The target is a bacterial DUF1653 domain-containing protein: MLSKDTSTQTLVPAGIYRHYKGQRYQVLYCARHSETEEWQVVYRCLYGEFSLWVRPLAMFIESVSLENGLAVPRFALEIATEFTSPDLNRL

The starting antibody Fv, numbered sequentially along each chain: VH: QVQLVESGGGVVQPGRSLRLSCAASGFTFTDYWMHWVRQAPGKGLEWVALITVDGDRKYYSDSVKGRFTISRDNSKNTLYLQLKSLRPDDTAVYYCVGEDTAKISGPFEHWGQGTLVTVSS VL: DIQMTQSPSSLSASIGDRVTITCRASRHIWNRVNWYQHKPGRAPKLLIYEASTLEAGVPSRFSGSGSGTDFTFTISSLQPEDFATYYCQQSHELRAAFGGGTKVDIK

Here is the predicted structure of the unmutated complex.
């Protein structure tokens, strides 16, 4: 369950996630939105042009109902890595 | 210049089979989750099926599950729908539809012109 | 399953009128609503995605708003080419993707 106290916590681990529609994405890190203070997940497509995107943490961690009614994570962690800042490690 | 062109529709008797094809051009086919959406005469749009980029996951509406099979051939930029055990209420225009994987939970961005399937005796 | 309740099912309006169509989701779907225009004999056309973002090449008289469960689609000044059926669509989950549609007839 996501904690609303985000000032000192790692909210989702960096790593490789699988979207329930099958594509894989790399979470690089989380960052706070400077105006709303909401946590954002920064992720990269692992296909095509490898484009970078952001998504509110609450939307990233939610569950979705499949065709059989089973609830699954919208993004399921497959391979965890240490939660690090890309600026320190070269993009 | 994006194009999705469906073919293979026609008039068939109940219980028979058809195979629909959709040829894609003008965009990178492997950047898209592909769908079929249909519209019965006088009715609204109904989602039918989804196939993932690599084809490793396939999803169907309850109305067609067990009877229809979605597939894709990425080397030919082609989407397919195999319709088996057709019923009169499968009569509809069938649309080929692309969803951009980069937007994640994004819109149905690209649509074909549709192909008509009529199931009657 | 998420149900999309679209209203009205049909309307008639004059050229120049403001037209408003609503869509209500049965549960919270953030901004995951898209709007399509469908004319007989043509492919459906995406107009608005993520509740309020106008698709490229779509005239600015089309707009969308809302979040959570209540969504609105507006044509600010109806033109002759705008007679069509309009659909909302939730992109939060696969099932029950479309609202019932709104047929817009021009008087």
């Amino acid at each position: 369950m996501l904690s609303k106290d985000t000032s000192t916590q790692t909210l989702v681990p960096a790593g490789i996630y699988r979207h329930y529609k099958g594509q894989r994405y790399q979470v690089l890190y989380c960052a706070r939105h400077s105006e709303t203070e909401e946590w954002q997940v920064v992720y990269r497509c692992l296909y095509g042009e490898f484009s970078l995107w952001v998504r509110p943490l609450a939307m990233f961690i939610e569950s979705v109902s499949l065709e059989n009614g089973l609830a699954v994570p919208r993004f399921a962690l497959e391979i965890a890595t240490e939660f690090t800042s890309p600026d320190l490690n070269r993009l | 210049q994006v194009q999705l062109v469906e073919s293979g529709g026609g008039v068939v008797q109940p219980g028979r089979s058809l195979r629909l094809s959709c040829a894609a051009s003008g965009f990178t086919f492997t950047d898209y989750w592909m769908h079929w959406v249909r519209q019965a005469p006088g009715k609204g749009l109904e989602w039918v099926a989804l196939i993932t980029v690599d084809g490793d996951r396939k999803y169907y509406s309850d109305s067609v599950k067990g009877r229809f099979t979605i597939s894709r051939d990425n080397s030919k930029n082609t989407l397919y729908l195999q319709l088996k055990s057709l019923r009169p209420d499968d009569t509809a225009v069938y649309y080929c539809v692309g969803e951009d994987t980069a937007k994640i939970s994004g819109p149905f961005e690209h649509w074909g012109q549709g192909t008509l399937v009529t199931v009657s005796s | 399953d998420i149900q999309m309740t679209q209203s009205p099912s049909s309307l008639s309006a004059s050229i120049g009128d403001r037209v408003t169509i609503t869509c209500r989701a049965s549960r919270h779907i953030w901004n995951r609503v898209n709007w399509y225009q469908h004319k007989p004999g043509r492919a459906p056309k995406l107009l608005i995605y993520e509740a309020s973002t106008l698709e490229a090449g779509v005239p600015s008289r089309f707009s969308g708003s809302g979040s959570g469960t209540d969504f609105t689609f507006t044509i600010s000044s109806l033109q002759p080419e705008d007679f069509a059926t309009y659909y909302c669509q939730q992109s939060h989950e696969l099932r029950a993707a479309f609202g019932g549609g709104t047929k817009v007839d021009i008087k």

All structures and binding outcomes here are computed, and none has been checked by experiment.

## Round 1

The changes are VH Y59->I, VH A102->V and VL W30->I. The starting design has no reliable pose, so the old residues have no assignable contacts. The variant is predicted to bind more weakly. It also lacks a reliable pose, leaving the result unexplained, and the start remains the incumbent.

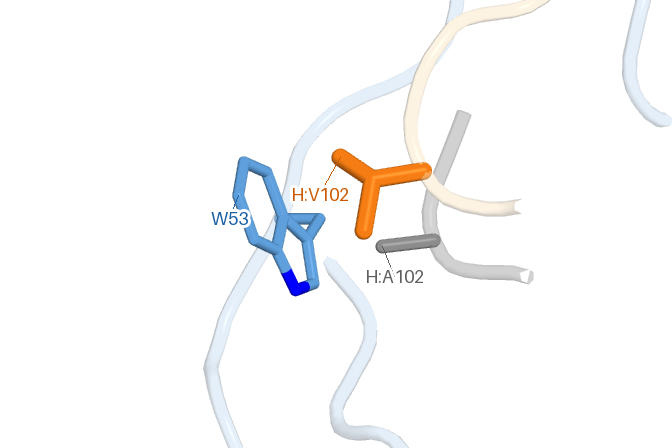
VH A102->V near target W53, with the old binder overlaid on the new pose (old side chain gray, new orange, target blue). Each close-up shows one of several predicted models, with close polar atoms joined by dashes; the text follows the consensus of the predictions, so the two can differ.

## Round 2

Next come VH E99->F, VL R32->N and VL R95->Y, replacing charged residues whose partners are unknown. The set is predicted to be deleterious and is dropped. Placement on the target remains too uncertain to suggest why.

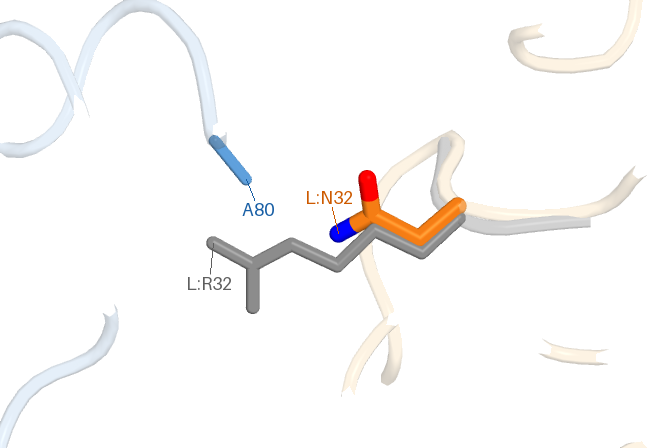
VL R32->N near target A80, with the old binder overlaid on the new pose.

## Round 3

VH E99->D shortens an acid in CDR-H3, and VL H92->K adds a positive charge to CDR-L3. Neither old residue has a defined partner. The pair is predicted to bind far more tightly and becomes the incumbent.

VH D99 forms a salt bridge with target K21. VL K92 forms one with target E62 and makes a backbone hydrogen bond to target R74, despite their like charges. Charge pairing plausibly settles the pose, though neither change is tested alone.

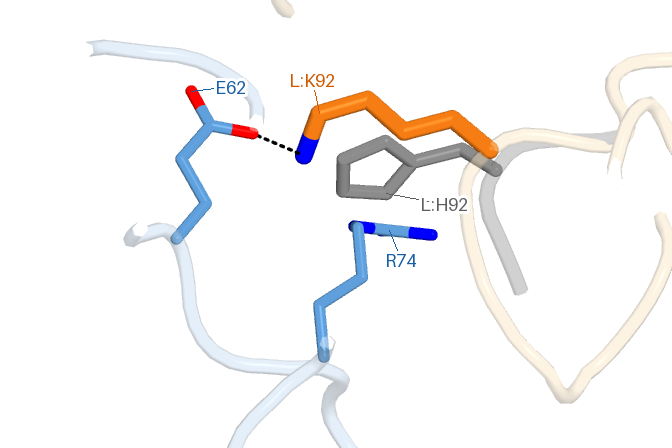
VL H92->K with target E62 and R74.

## Round 4

VH R57->W and VL R27->E replace arginines that make no steady target contact. The variant is predicted to bind far more weakly and is discarded. The pose becomes uncertain, which the old contacts do not explain.

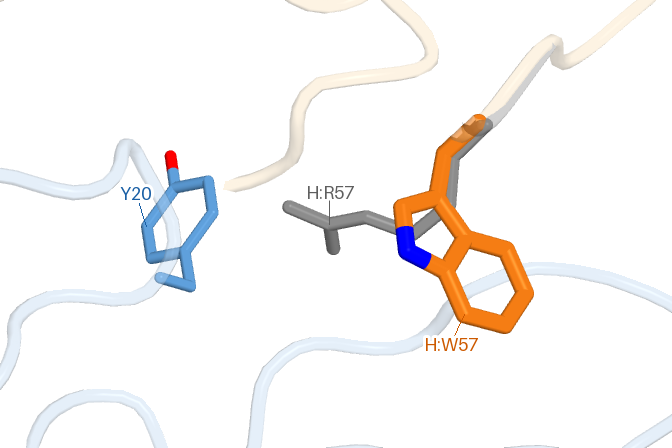
VH R57->W near target Y20, overlaid on the incumbent's pose.

## Round 5

VH D100->L and VH T101->L put leucines into CDR-H3. VH D100 has a backbone hydrogen bond to target K21, while VH T101 rests against that lysine and hydrogen-bonds to target Q23. The changes are predicted to be strongly deleterious, so the incumbent stays. No dependable pose remains, perhaps because bulky, greasy side chains suit this polar patch poorly.

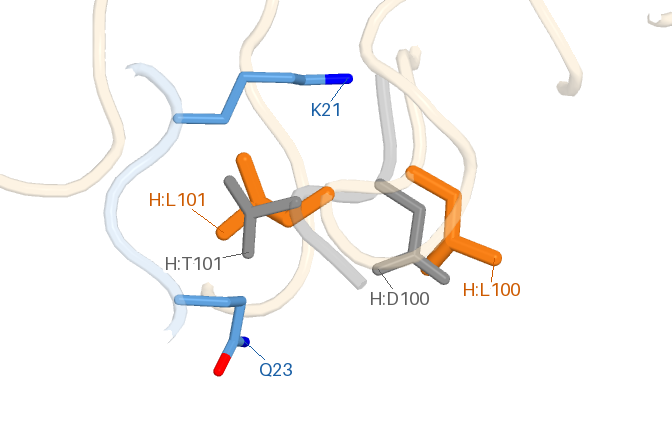
VH D100->L and VH T101->L near target K21 and Q23, overlaid on the incumbent's pose.

## Round 6

This round combines VH A102->K, VH K103->S and VL L94->V. VH A102 contacts target Y47, VH K103 makes a backbone hydrogen bond to target K21, and VL L94 lies against target Y20. The combination is predicted to be beneficial and is carried forward.

VL V94 now nestles among target Y20, V64 and L66. VH K102 reaches target Q23 and Y47, while VH S103 only grazes the latter. Valine may fit the hydrophobic patch better, but the credit cannot be divided.

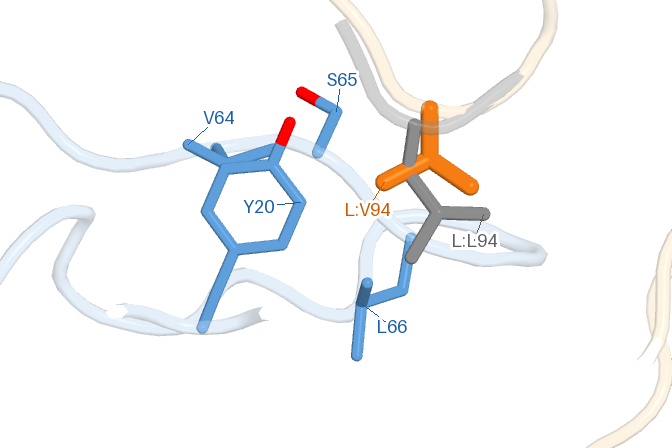
VL L94->V with target Y20, V64, S65 and L66.

## Round 7

The changes are VH Y59->R, VL K92->D and VL E93->H. VH Y59 leans on target L66 and E67, VL K92 pairs with target E62, and VL E93 hydrogen-bonds to the backbone of target S65. The set is predicted to be neutral, and the incumbent is kept.

VL D92 sits uncomfortably near target E62 but gains a salt bridge with target R74. VL H93 preserves the hydrogen bond, and VH R59 still touches target L66. With opposite target charges nearby, VL position 92 can apparently find a partner with either sign.

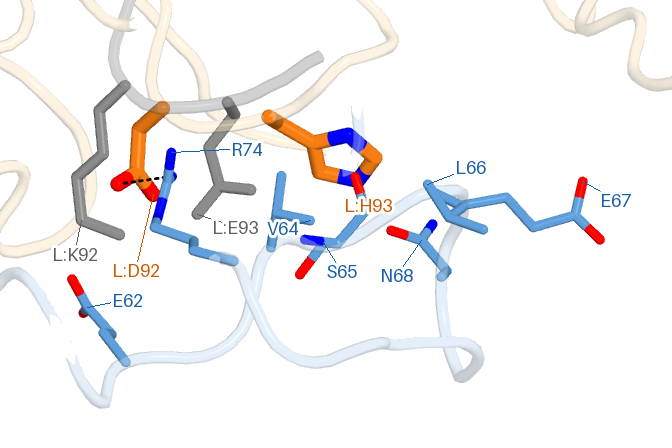
VL K92->D and VL E93->H with target residues including E62, S65 and R74.

## Round 8

VH D99->E, VL K92->H and VL E93->D alter residues that engage target K21, E62 and S65, respectively. Predicted to bind far more weakly, this variant is set aside.

VH E99 keeps its salt bridge, VL H92 offers target E62 only a hydrogen bond, and VL D93 makes glancing contacts. The pose shifts, and VH T101 loses target K21 and Q23. Undoing the round 3 pair is a likely cause, with the longer acid possibly displacing CDR-H3.

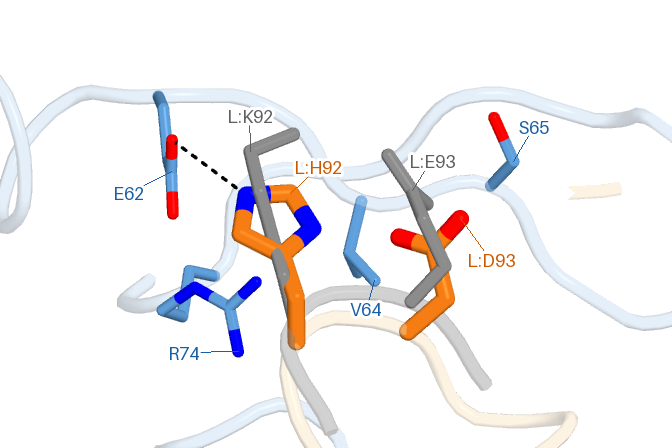
VL K92->H and VL E93->D with target E62, V64, S65 and R74.

## Round 9

VH D100->T replaces a residue that now just brushes target K21, and VL V94->L enlarges the one against target Y20, V64 and L66. The pair is predicted to be strongly deleterious and is rejected. The pose is no longer reliable. Leucine was compatible with a pose earlier, so suspicion falls on losing VH D100, or on the combination.

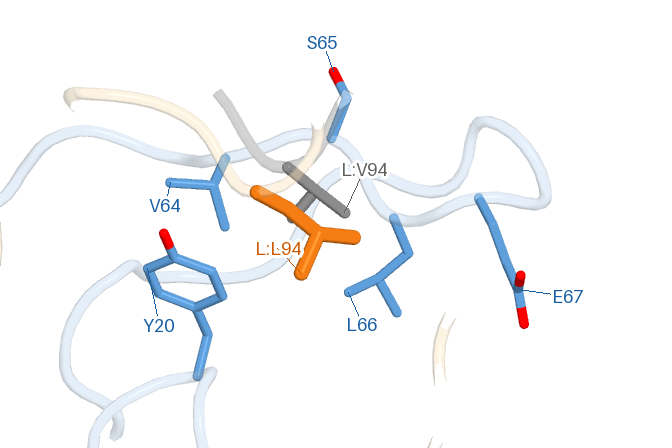
VL V94->L with target residues including Y20, V64 and L66.

## Round 10

VH S103->A and VH I104->F alter CDR-H3. The serine skims target Y47, while the isoleucine fits against target Y25, C45 and W53 and makes a backbone hydrogen bond to target R55. The variant is predicted to bind far more weakly, leaving the incumbent in place. It has no trustworthy pose, and phenylalanine may be too large for the isoleucine's niche.

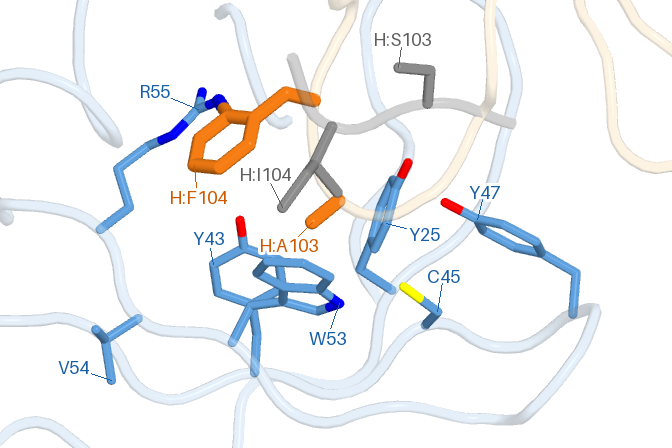
VH S103->A and VH I104->F with target residues including Y25, Y47, W53 and R55.

## Round 11

VH Y59->L, VH I104->S and VL W30->S all shrink side chains. VH Y59 contacts target L66 and E67, and VH I104 occupies its largely aromatic niche. VL W30 covers target P56, A58 and M59 and hydrogen-bonds to target E62. The set is predicted to be deleterious and is not kept.

VH L59 retains only target E67. VH S104 and VL S30 hydrogen-bond to target R55 and E62, respectively, without the former packing. Lost hydrophobic contact is a plausible cost, though this round cannot say where it matters.

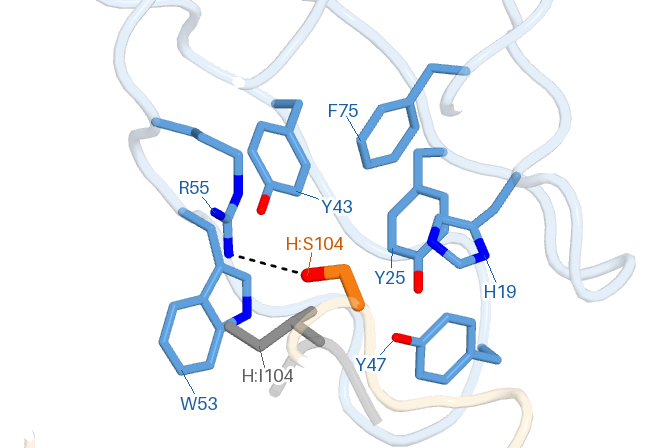
VH I104->S with target residues including H19, Y25, W53 and R55.

## Round 12

VL W30->M and VL E93->L replace the tryptophan over target P56, A58 and M59 and the glutamate bonded to the backbone of target S65. The result is predicted to bind more weakly, and the incumbent stands.

VL M30 lies against target A58, M59 and E62, and VL L93 against target S65. The hydrogen bonds to target E62 and S65 are gone, suggesting that nonpolar contact does not replace them.

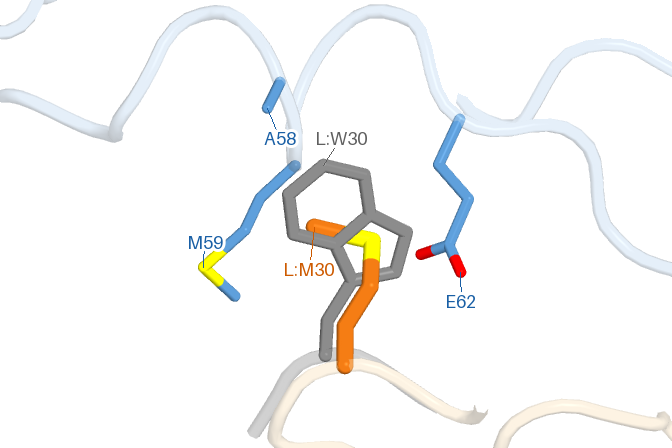
VL W30->M with target A58, M59 and E62, with the old binder overlaid on the new pose.

## Round 13

VL W30->S and VL E93->D revisit the same residues, the hydrogen-bond partners of target E62 and S65. The pair is predicted to be beneficial and gives the new incumbent.

VL S30 keeps the bond to target E62, and VL D93 rests on target S65. The pose shifts, and CDR-H3 gains backbone hydrogen bonds to target K21 and Y47 while losing its bond to target R55. This reseating may explain the gain. Both changes appeared in losing sets, so a set's outcome need not apply to each member.

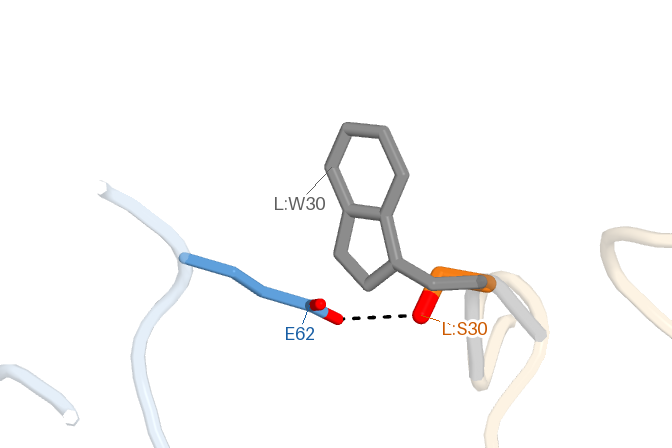
VL W30->S with target E62, with the old binder overlaid on the new pose.

## Round 14

The changes are VL N31->Y, VL R32->D and VL A96->S. VL N31 scarcely reaches target M59, and VL A96 has no steady contact. VL R32 pairs with target E62 but sits near the positive target R55 and R74. The variant is predicted to bind more tightly and takes over as incumbent.

VL Y31 presses against target M59, and VL D32 forms a salt bridge with target R74, although target E62 is close. VL S96 stays unengaged, while CDR-H3 gains backbone hydrogen bonds. Better packing and less repulsion between arginines may both contribute.

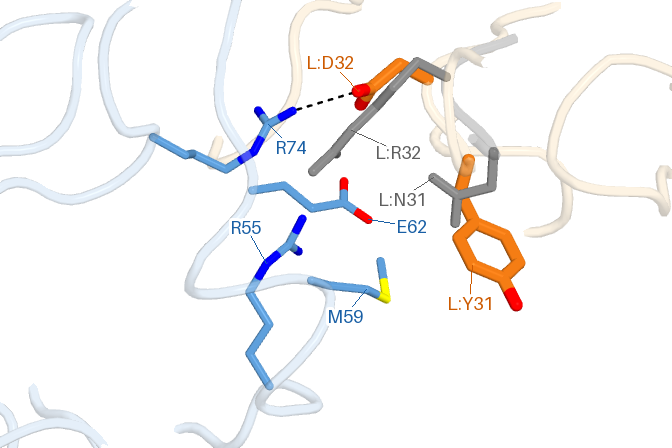
VL N31->Y and VL R32->D with target R55, M59, E62 and R74.

## Round 15

This round tries VH R57->V, VH D99->Y and VL R95->A. The arginines make only marginal contacts around target L66, whereas VH D99 holds the salt bridge to target K21. The set is predicted to be strongly deleterious and is dropped. The pose becomes uncertain, plausibly through loss of that bridge, though the arginines may matter too.

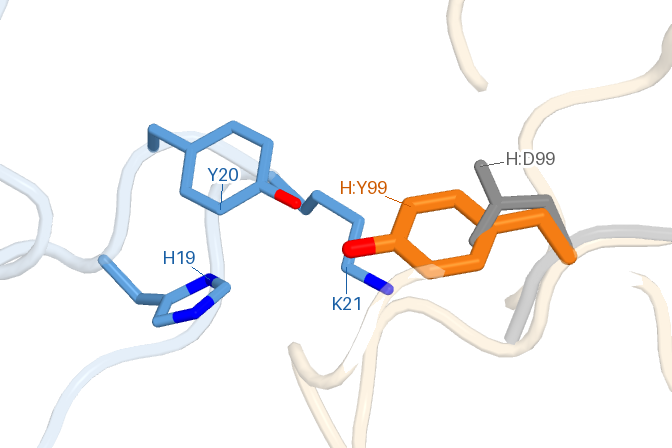
VH D99->Y near target H19, Y20 and K21, overlaid on the incumbent's pose.

## The final design

The round 14 incumbent is the best overall, with a confidently modelled interface and far tighter predicted binding than the start. It carries VH E99->D, A102->K and K103->S, plus VL W30->S, N31->Y, R32->D, H92->K, E93->D, L94->V and A96->S.

Its sequence is: VH: QVQLVESGGGVVQPGRSLRLSCAASGFTFTDYWMHWVRQAPGKGLEWVALITVDGDRKYYSDSVKGRFTISRDNSKNTLYLQLKSLRPDDTAVYYCVGDDTKSISGPFEHWGQGTLVTVSS VL: DIQMTQSPSSLSASIGDRVTITCRASRHISYDVNWYQHKPGRAPKLLIYEASTLEAGVPSRFSGSGSGTDFTFTISSLQPEDFATYYCQQSKDVRSAFGGGTKVDIK

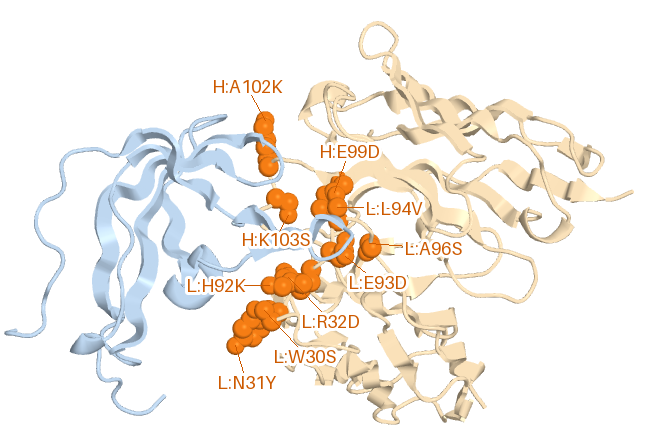
The final complex, with the target pale blue, the binder pale orange and the changed side chains as orange spheres.

## What this target wants

The predictions favor a CDR-H3 that surrounds target K21 with a short acid at VH 99 and small polar residues at VH 100, 101 and 103, supported by VH W33. Isoleucine suits VH 104, against target H19, Y25, R55 and F75, and compact valine suits VL 94, against target Y20 and L66.

Around target M59 and its charged neighbors, the favored design offers a hydrogen-bonding side chain at VL 30 for target E62, an aromatic at VL 31 for the methionine, and acids at VL 32 and 50 for target R74 and R55. VL 92 appears to accept either charge, and VL 93 fares best when polar.

Although every change was tested in company, the predictions argue against bulky hydrophobic residues at VH 99 to 101, phenylalanine or serine at VH 104, and nonpolar replacements at VL 30 and 93 together. They also caution against assuming that arginines with little target contact can be replaced freely.